# Shaping a minibinder for anthranilate synthase component II

How does a small protein grip a site that is part exposed backbone, part greasy surface and part polar loop? The backbone calls for hydrogen-bond partners, the nonpolar side chains for close packing, and the polar groups for something to replace the water they lose. The target posing this problem is anthranilate synthase component II from Bacteroidota, possibly a single domain of it.

Target sequence: MLSPGPGVPSEAGILQEIVRKYGAEKDIFGVCLGHQGIGEVYGASLINLDQVYHGLSVKTRICLSDYIFDGLPQEFMCGRYHSWAVDPNSNLDQIEVTAADEKGNIMALRHKKYKVRGVQFHPESVLTENGKVIMKNWLNG

The binder has 67 residues, forming two helices and three strands.

Starting sequence: MSEREEKLKKLLKKFFEEVLGSEAEVEVPEYGDGVFFIFIFPDGSIIAIYIADDEEIEKELEYFEEN

Folding the sequences together gives this model.
């Protein structure tokens, strides 16, 4: 039995405080649980996956154009390390899903209005194709 | 903060500073069993990374050590 108890990222006080306080004013990029926290601040829920990703390289597909993906192929391999993800069936009214894996798990999202976005995968990992390009694109946008 | 967490902080800081071309302040608020890295850049941009436990810290370190 998987427990949604106190260890769930949704109880992260300081991440959510930062996003709520600065999201309308600052350029924010969330990675992994930071991405999940952004989803929660803007109304989404998290779902516990039936598969735990332990440093796996997994295919991710860009499903909505975003400048952070400029110059990347539509599909690329990503390093992943999580057992929770943003629930695609929850309230996504304020955010857009920009990438997903082959199972439909959300791999990237952004706020519809603010410069707040994130990725579930790890751009710093050698398992993530073009992770540096993503970060450089973010800087230049 | 443990020795592994300090090593990871330095590696992540180096990675993002090199990619973004500027120095960041790093805050590491305490947060449950995991570690939370907040990189604050001079233009006000923020990168937030949360790593849930020691096993994930080890895997993040492996990302840097395998290449």
């Amino acid at each position: 039995m998987l427990s949604p108890g106190p260890g769930v990222p949704s109880e992260a006080g300081i991440l959510q405080e930062i996003v709520r306080k600065y999201g309308a004013e600052k350029d924010i990029f969330g990675v992994c649980l930071g991405h999940q926290g952004i989803g929660e601040v803007y109304g989404a829920s998290l779902i516990n996956l039936d598969q735990v990703y332990h440093g796996l390289s997994v295919k991710t597909r860009i499903c909505l154009s975003d400048y952070i993906f400029d110059g990347l192929p539509q599909e690329f391999m990503c390093g992943r390390y999580h057992s929770w993800a943003v629930d695609p069936n929850s309230n996504l009214d304020q955010i857009e899903v920009t990438a997903a894996d082959e199972k439909g798990n959300i791999m990237a999202l952004r706020h519809k209005k603010y410069k707040v976005r994130g990725v579930q995968f790890h751009p710093e990992s050698v398992l993530t194709e073009n992770g540096k390009v993503i970060m450089k694109n973010w800087l230049n946008g | 903060m443990s020795e592994r967490e300090e090593k990871l902080k330095k590696l992540l800081k180096k990675f993002f500073e090199e990619v973004l071309g500027s120095e960041a302040e790093v805050e590491v608020p305490e947060y449950g069993d995991g570690v939370f890295f907040i990189f604050i850049f001079p233009d006000g941009s923020i990168i937030a990374i949360y790593i849930a436990d020691d096993e994930e810290i080890e895997k993040e370190l492996e990302y840097f050590e395998e290449n």

All structures and binding outcomes here are computed predictions, and none comes from an experiment. Each round alters the running best, initially the starting design, and its swaps are carried forward only if it comes out ahead.

## Round 1: F15M

What happens when Phe15, on the binder's first helix, becomes a flexible methionine?

Result: F15M brings a large predicted loss. Phe15 rests against the target's Pro123, Glu124 and Lys132, whereas the variant cannot be placed reliably. A broad, rigid ring may cover this patch better than a slender chain.

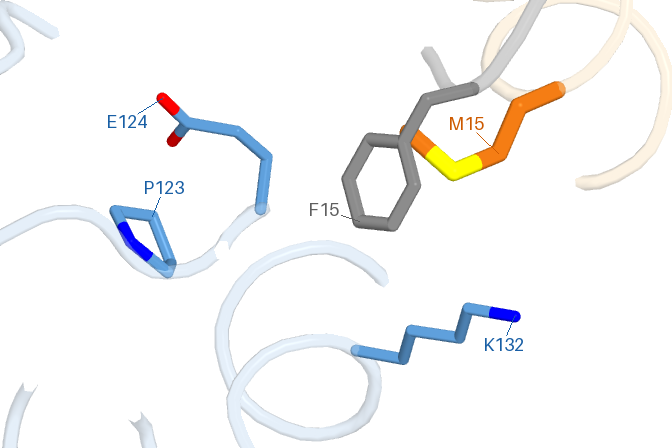
F15M beside target Pro123, Glu124 and Lys132, with the old side chain gray, the new one orange and target residues blue. Each close-up shows one of several predicted models, with close polar atoms joined by dashes; the text goes by what most predictions agree on, which may be fewer bonds.

## Round 2: Y31F

What if Tyr31, on the binder's first strand, sheds its hydroxyl?

Result: Y31F comes out behind in the prediction. Tyrosine lies against target Glu11 and Ala12 and hydrogen-bonds to the Ala12 backbone. With phenylalanine, no dependable arrangement emerges, perhaps because a wholly nonpolar group suits this loop poorly.

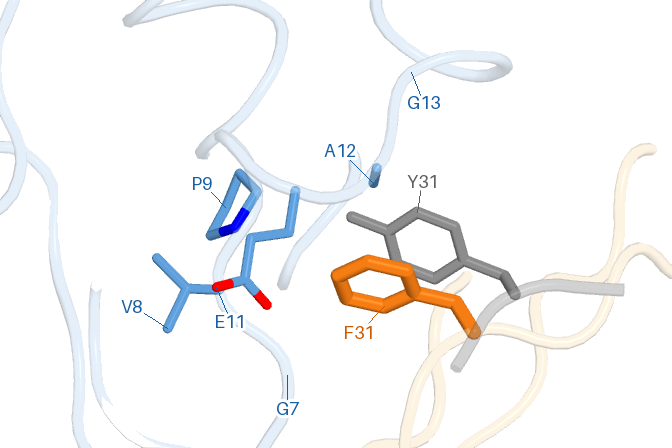
Y31F near target Glu11, Ala12 and Gly13.

## Round 3: I46H

How does histidine fare in place of Ile46, on the binder's third strand?

Result: The prediction puts I46H far behind. Ile46 pairs its backbone with target Asp27 and Phe29 and leans on Tyr22. The variant has no trustworthy placement. Isoleucine's strong preference for strands probably helps hold the pairing in shape.

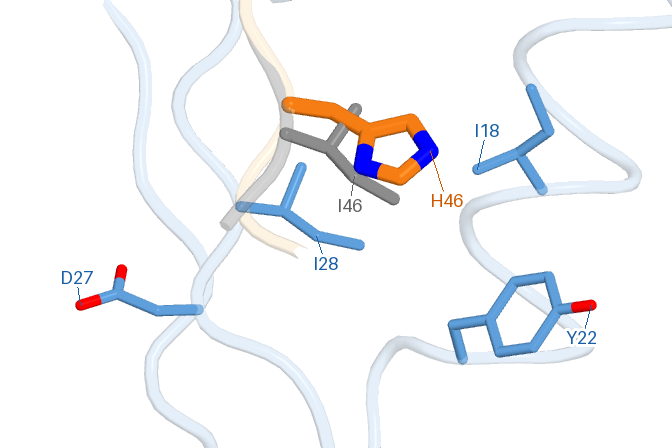
I46H among target Ile18, Tyr22, Asp27 and Ile28.

## Round 4: L12R

What does a positive charge do at Leu12, on the binder's first helix?

Result: L12R is a large predicted loss. Leucine touches target Glu124, so arginine might seem a natural partner, yet the modelled complex becomes uncertain. Nonpolar packing may be worth more here than a possible salt bridge.

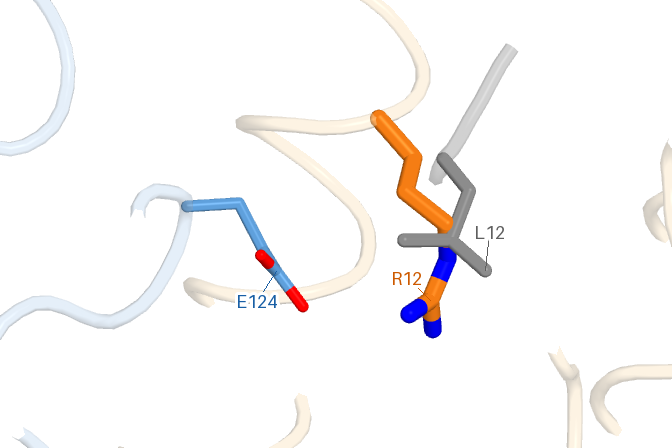
L12R next to target Glu124.

## Round 5: V19A

What follows from trimming the binder's Val19, further along that helix, to alanine?

Result: A predicted loss follows V19A. Valine nestles against target Lys132 and Lys136, whose long carbon stems offer nonpolar surface. Alanine is plausibly too short to reach them, though there is no reliable structure to check.

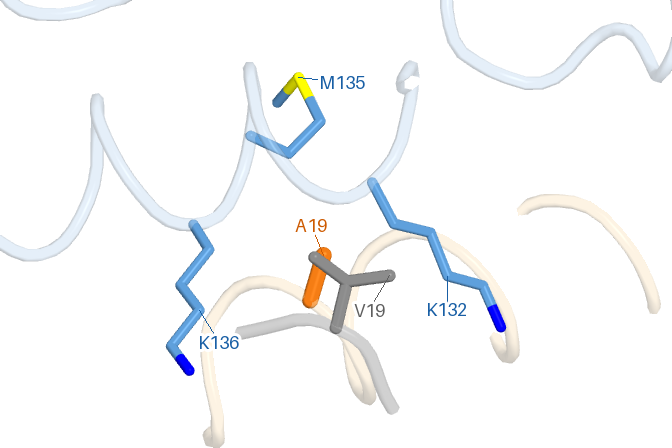
V19A with target Lys132, Met135 and Lys136.

## Round 6: P29V

How does valine compare with Pro29 in the binder's first strand?

Result: P29V comes out ahead in the prediction and becomes the running best. Valine only grazes target Ile14, which proline sits against, so local contact does not explain the gain. Elsewhere, binder Tyr50 adds a backbone hydrogen bond to target Val31, and binder Phe36 reaches target Leu33, while contacts with target His122 and Pro123 drop away. Removing proline may let the sheet settle more regularly.

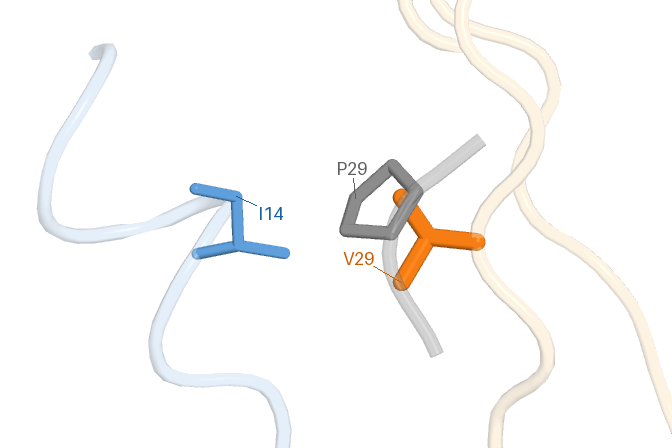
P29V beside target Ile14.

## Round 7: F36W

What if Phe36, on the binder's second strand, grows into tryptophan?

Result: F36W gives a predicted loss. The bigger ring keeps target Ala12, Leu15 and Leu33 and adds Ile14 and Gly34, but binder Tyr50 loses its backbone bond to target Val31. The extra bulk may pry the paired strands apart.

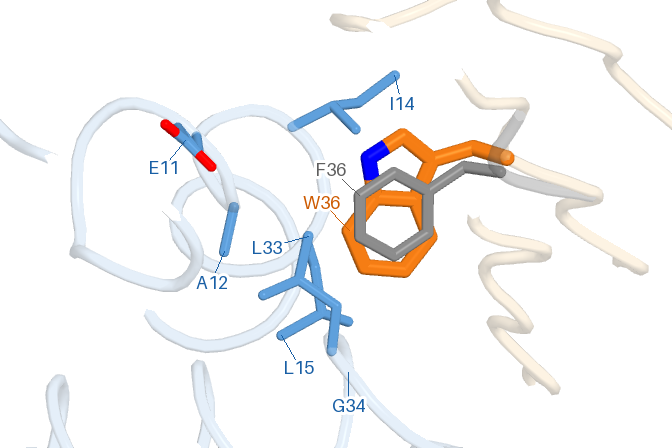
F36W among target Ala12, Ile14, Leu15, Leu33 and Gly34.

## Round 8: I47R

How does the binder's third strand respond to arginine in place of Ile47?

Result: I47R falls behind in the prediction. Isoleucine sits against target Met135 and Trp138. Arginine leaves Met135, forms a salt bridge with target Asp27 and bonds to the Trp138 backbone, and the binder docks differently. These polar links apparently do not repay the disturbed nonpolar fit.

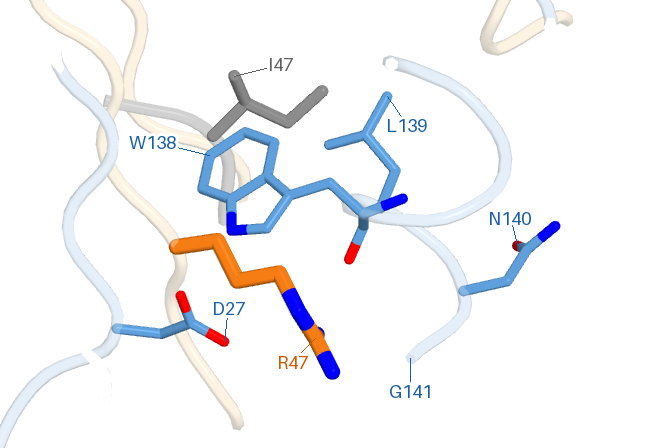
I47R near target Asp27, Trp138 and Leu139, with the old binder laid onto the new pose.

## Round 9: S45E

What comes of replacing the binder's Ser45, on the same strand, with glutamate?

Result: The predicted loss from S45E is large. Serine tucks against target Trp138, while the variant finds no convincing placement. A longer, negative side chain could crowd that ring or repel target Asp27.

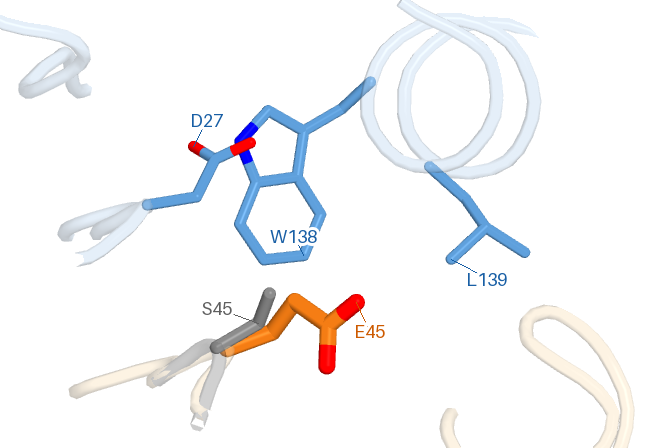
S45E with target Asp27, Trp138 and Leu139.

## Round 10: Y63E

What about glutamate in place of Tyr63, on the binder's second helix?

Result: Y63E delivers a large predicted gain and joins the running best. Tyrosine simply rests on target Val126 and Leu127. Glutamate keeps the Val126 contact and hydrogen-bonds to target Tyr81, Ser125 and the Val126 backbone. A carboxylate seems well matched to this cluster of hydrogen-bond donors.

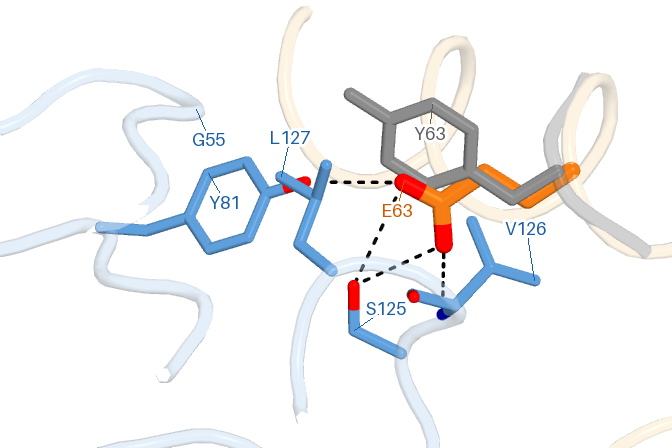
Y63E among target Tyr81, Ser125, Val126 and Leu127.

## Round 11: Y31E

Does the same exchange matter at the binder's Tyr31?

Result: Y31E leaves the prediction about level, so tyrosine stays. Tyrosine spans target Glu11 to Gly13 and bonds to the Gly13 backbone. Glutamate bonds to the backbones of target Gly13 and Ile14, which looks like an even trade.

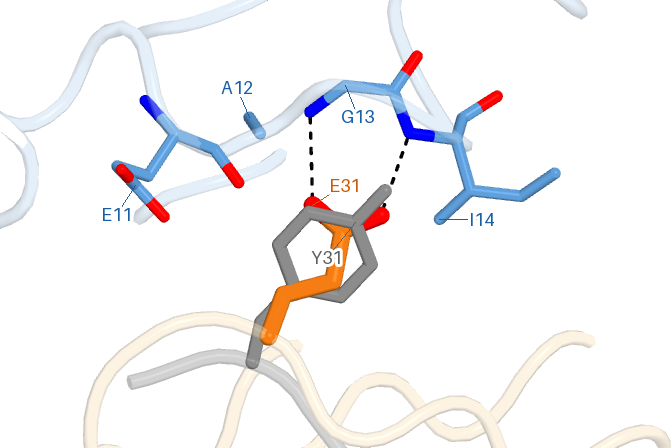
Y31E beside target Glu11, Ala12, Gly13 and Ile14.

## Round 12: F16Y

What does adding a hydroxyl to Phe16, on the binder's first helix, do?

Result: F16Y comes out far behind in the prediction. The ring still meets target Glu124 and Met135 and now hydrogen-bonds to Glu124. However, binder Glu63 loses its bond to the target's Val126 backbone, and binder Phe36 and Glu60 lose some packing. Accommodating the hydroxyl may pull the wider interface out of line.

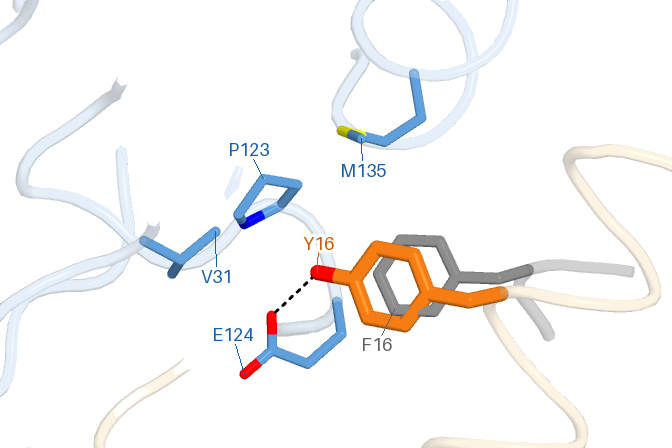
F16Y among target Val31, Pro123, Glu124 and Met135.

## Round 13: I51P

What happens if Ile51, in the binder's third strand, becomes proline?

Result: I51P ends in a predicted loss. Isoleucine only brushes target His122 and Glu124, and proline only His122. Nearby binder residues gather on target Tyr81, while binder Phe16, Tyr31 and Phe36 give up contacts. The cost probably comes from proline distorting the backbone.

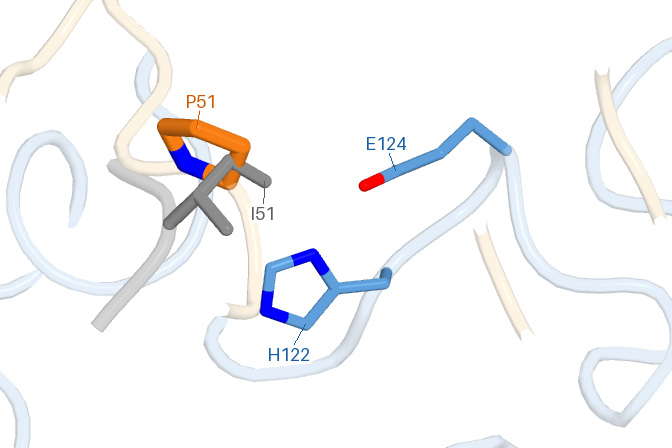
I51P near target His122 and Glu124.

## Round 14: I46M and A48S

How do methionine and serine fare at the binder's strand-pairing residues Ile46 and Ala48?

Result: Together, I46M and A48S produce a large predicted loss. Backbone bonds to target Asp27, Phe29 and Val31 persist, and methionine reaches target Tyr22 and Lys26, but binder Phe16, Tyr31 and Phe36 lose packing. Reduced strand preference or a buried hydroxyl could be responsible, and the two swaps cannot be separated.

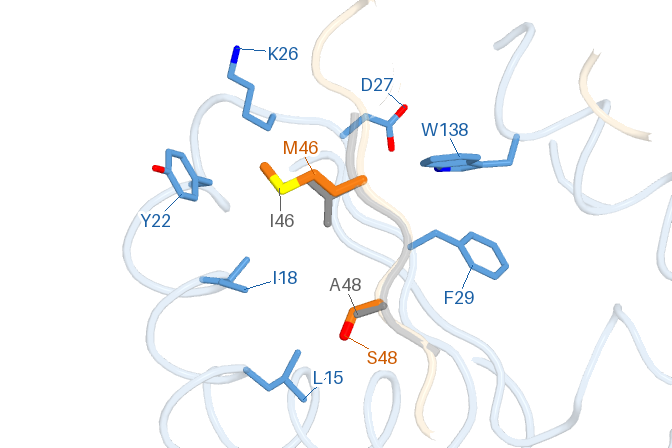
I46M and A48S with target Leu15, Tyr22, Lys26, Asp27 and Phe29.

## Round 15: F16V and I47L

What if the binder's Phe16 shrinks to valine while its Ile47 becomes leucine?

Result: F16V with I47L yields a predicted gain, and both enter the running best. Val16 leaves target Glu124 and scarcely reaches Met135, while Leu47 keeps target Trp138 and trades Met135 for Phe29. Binder Phe15 now meets Met135, and binder Phe41 meets target Trp138 and Leu139, although binder Glu63 loses its bond to target Tyr81. The nonpolar face seems to repack, with neither swap earning the credit alone.

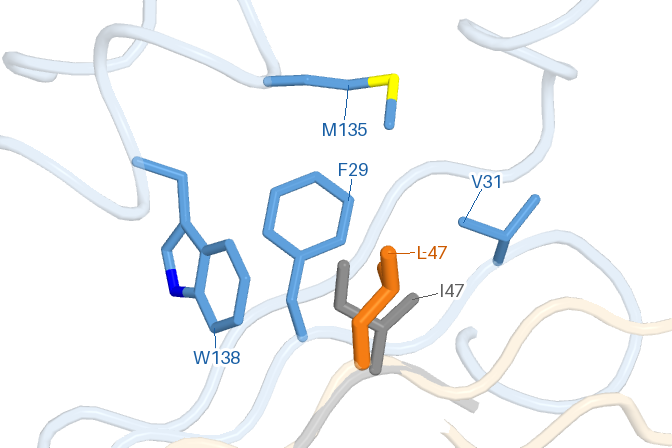
I47L among target Phe29, Val31, Met135 and Trp138.

## Round 16: Y31E

How does glutamate compare with the binder's Tyr31 in this new setting?

Result: Y31E again makes little predicted difference, and is set aside. Tyrosine now bonds to the backbones of target Glu11, Ala12 and Gly13 and touches Leu33. Glutamate bonds to those of target Gly13 and Ile14, apparently holding the same stretch about as well.

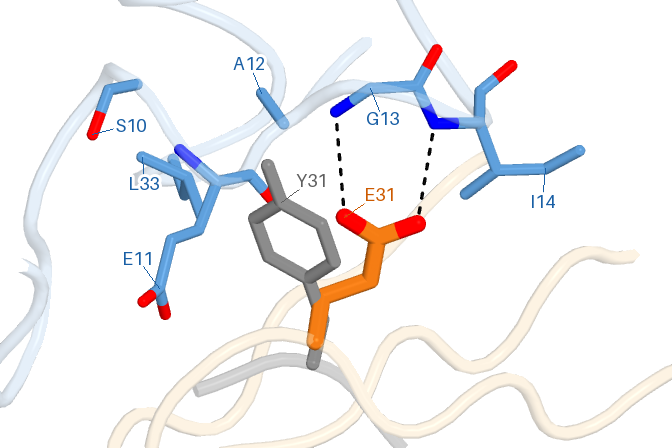
Y31E near target Glu11, Ala12, Gly13, Ile14 and Leu33.

## Round 17: F15R and K59R

What do arginines do at Phe15 and Lys59, one on each binder helix?

Result: The F15R and K59R pair comes out behind in the prediction. Arg15 bonds to the target's Glu124 backbone but gives up the ring's packing and brings positive charge near target Lys132. Arg59 loses lysine's contact with target Tyr81. Either swap could contribute.

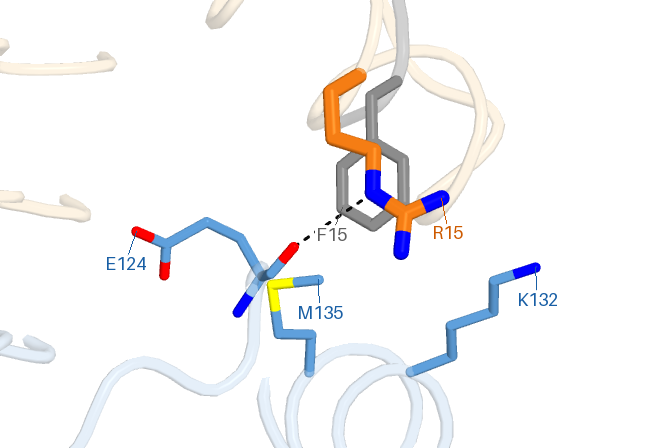
F15R beside target Glu124, Lys132 and Met135.

## Round 18: Y31R

What if the binder's Tyr31 becomes arginine?

Result: Y31R roughly ties in the prediction and is not kept. Arginine loses tyrosine's hydrogen bonds to the target backbone and merely skims target Leu33. The contacts do not explain the tie, which suggests those bonds are dispensable in this design.

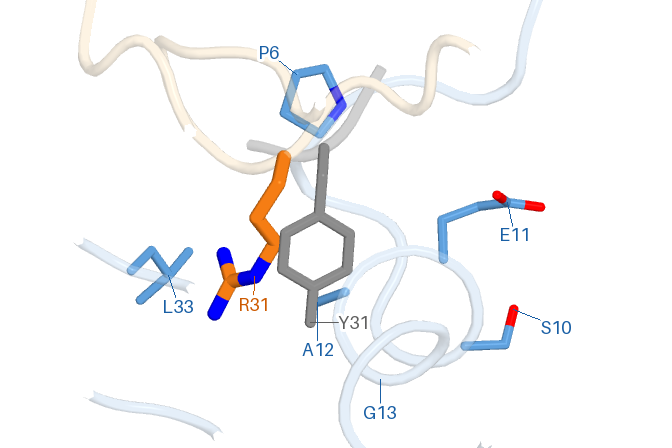
Y31R with target Glu11, Ala12, Gly13 and Leu33.

## The design with F16V, P29V, I47L and Y63E

The overall best carries these four swaps. It comes out far ahead of the start in the prediction, with a confidently modelled interface.

Final sequence: MSEREEKLKKLLKKFVEEVLGSEAEVEVVEYGDGVFFIFIFPDGSILAIYIADDEEIEKELEEFEEN

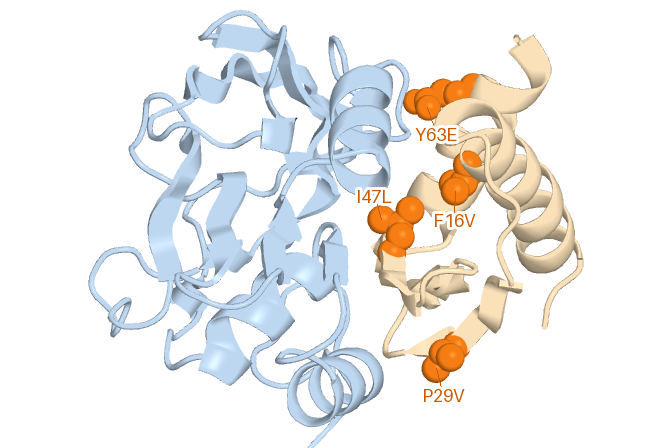
The final complex, with the target pale blue, the binder pale orange and side chains that differ from the start as orange spheres.

## What does this target want from a binder?

The predictions favor a paired strand surrounded by nonpolar packing. Binder Ile46, Ala48 and Tyr50 bond through their backbones to target Asp27, Phe29 and Val31. On one side, binder Phe15, Val19, Leu20, Phe41 and Leu47 cover the target helix from Lys132 to Leu139. On the other, binder Val29, Phe36 and Ile38 meet target Ile14, Leu15, Ile18 and Leu33. The binder also does best with leucine at 12, a small serine at 45, and Val16 together with Leu47.

At the polar edges, the predictions favor glutamate at binder position 63, accepting hydrogen bonds from target Ser125 and Val126. Position 31 tolerates tyrosine, glutamate or arginine in later designs, although phenylalanine falls behind in the starting one.

They disfavor trimming the binder's Phe15 or Val19, enlarging its Phe36, and placing tyrosine at 16, histidine at 46, charge at 12, 45 or 47, or proline at strand positions 29 and 51. A new local contact can accompany a predicted loss, so each swap is best judged by its effect on the whole interface.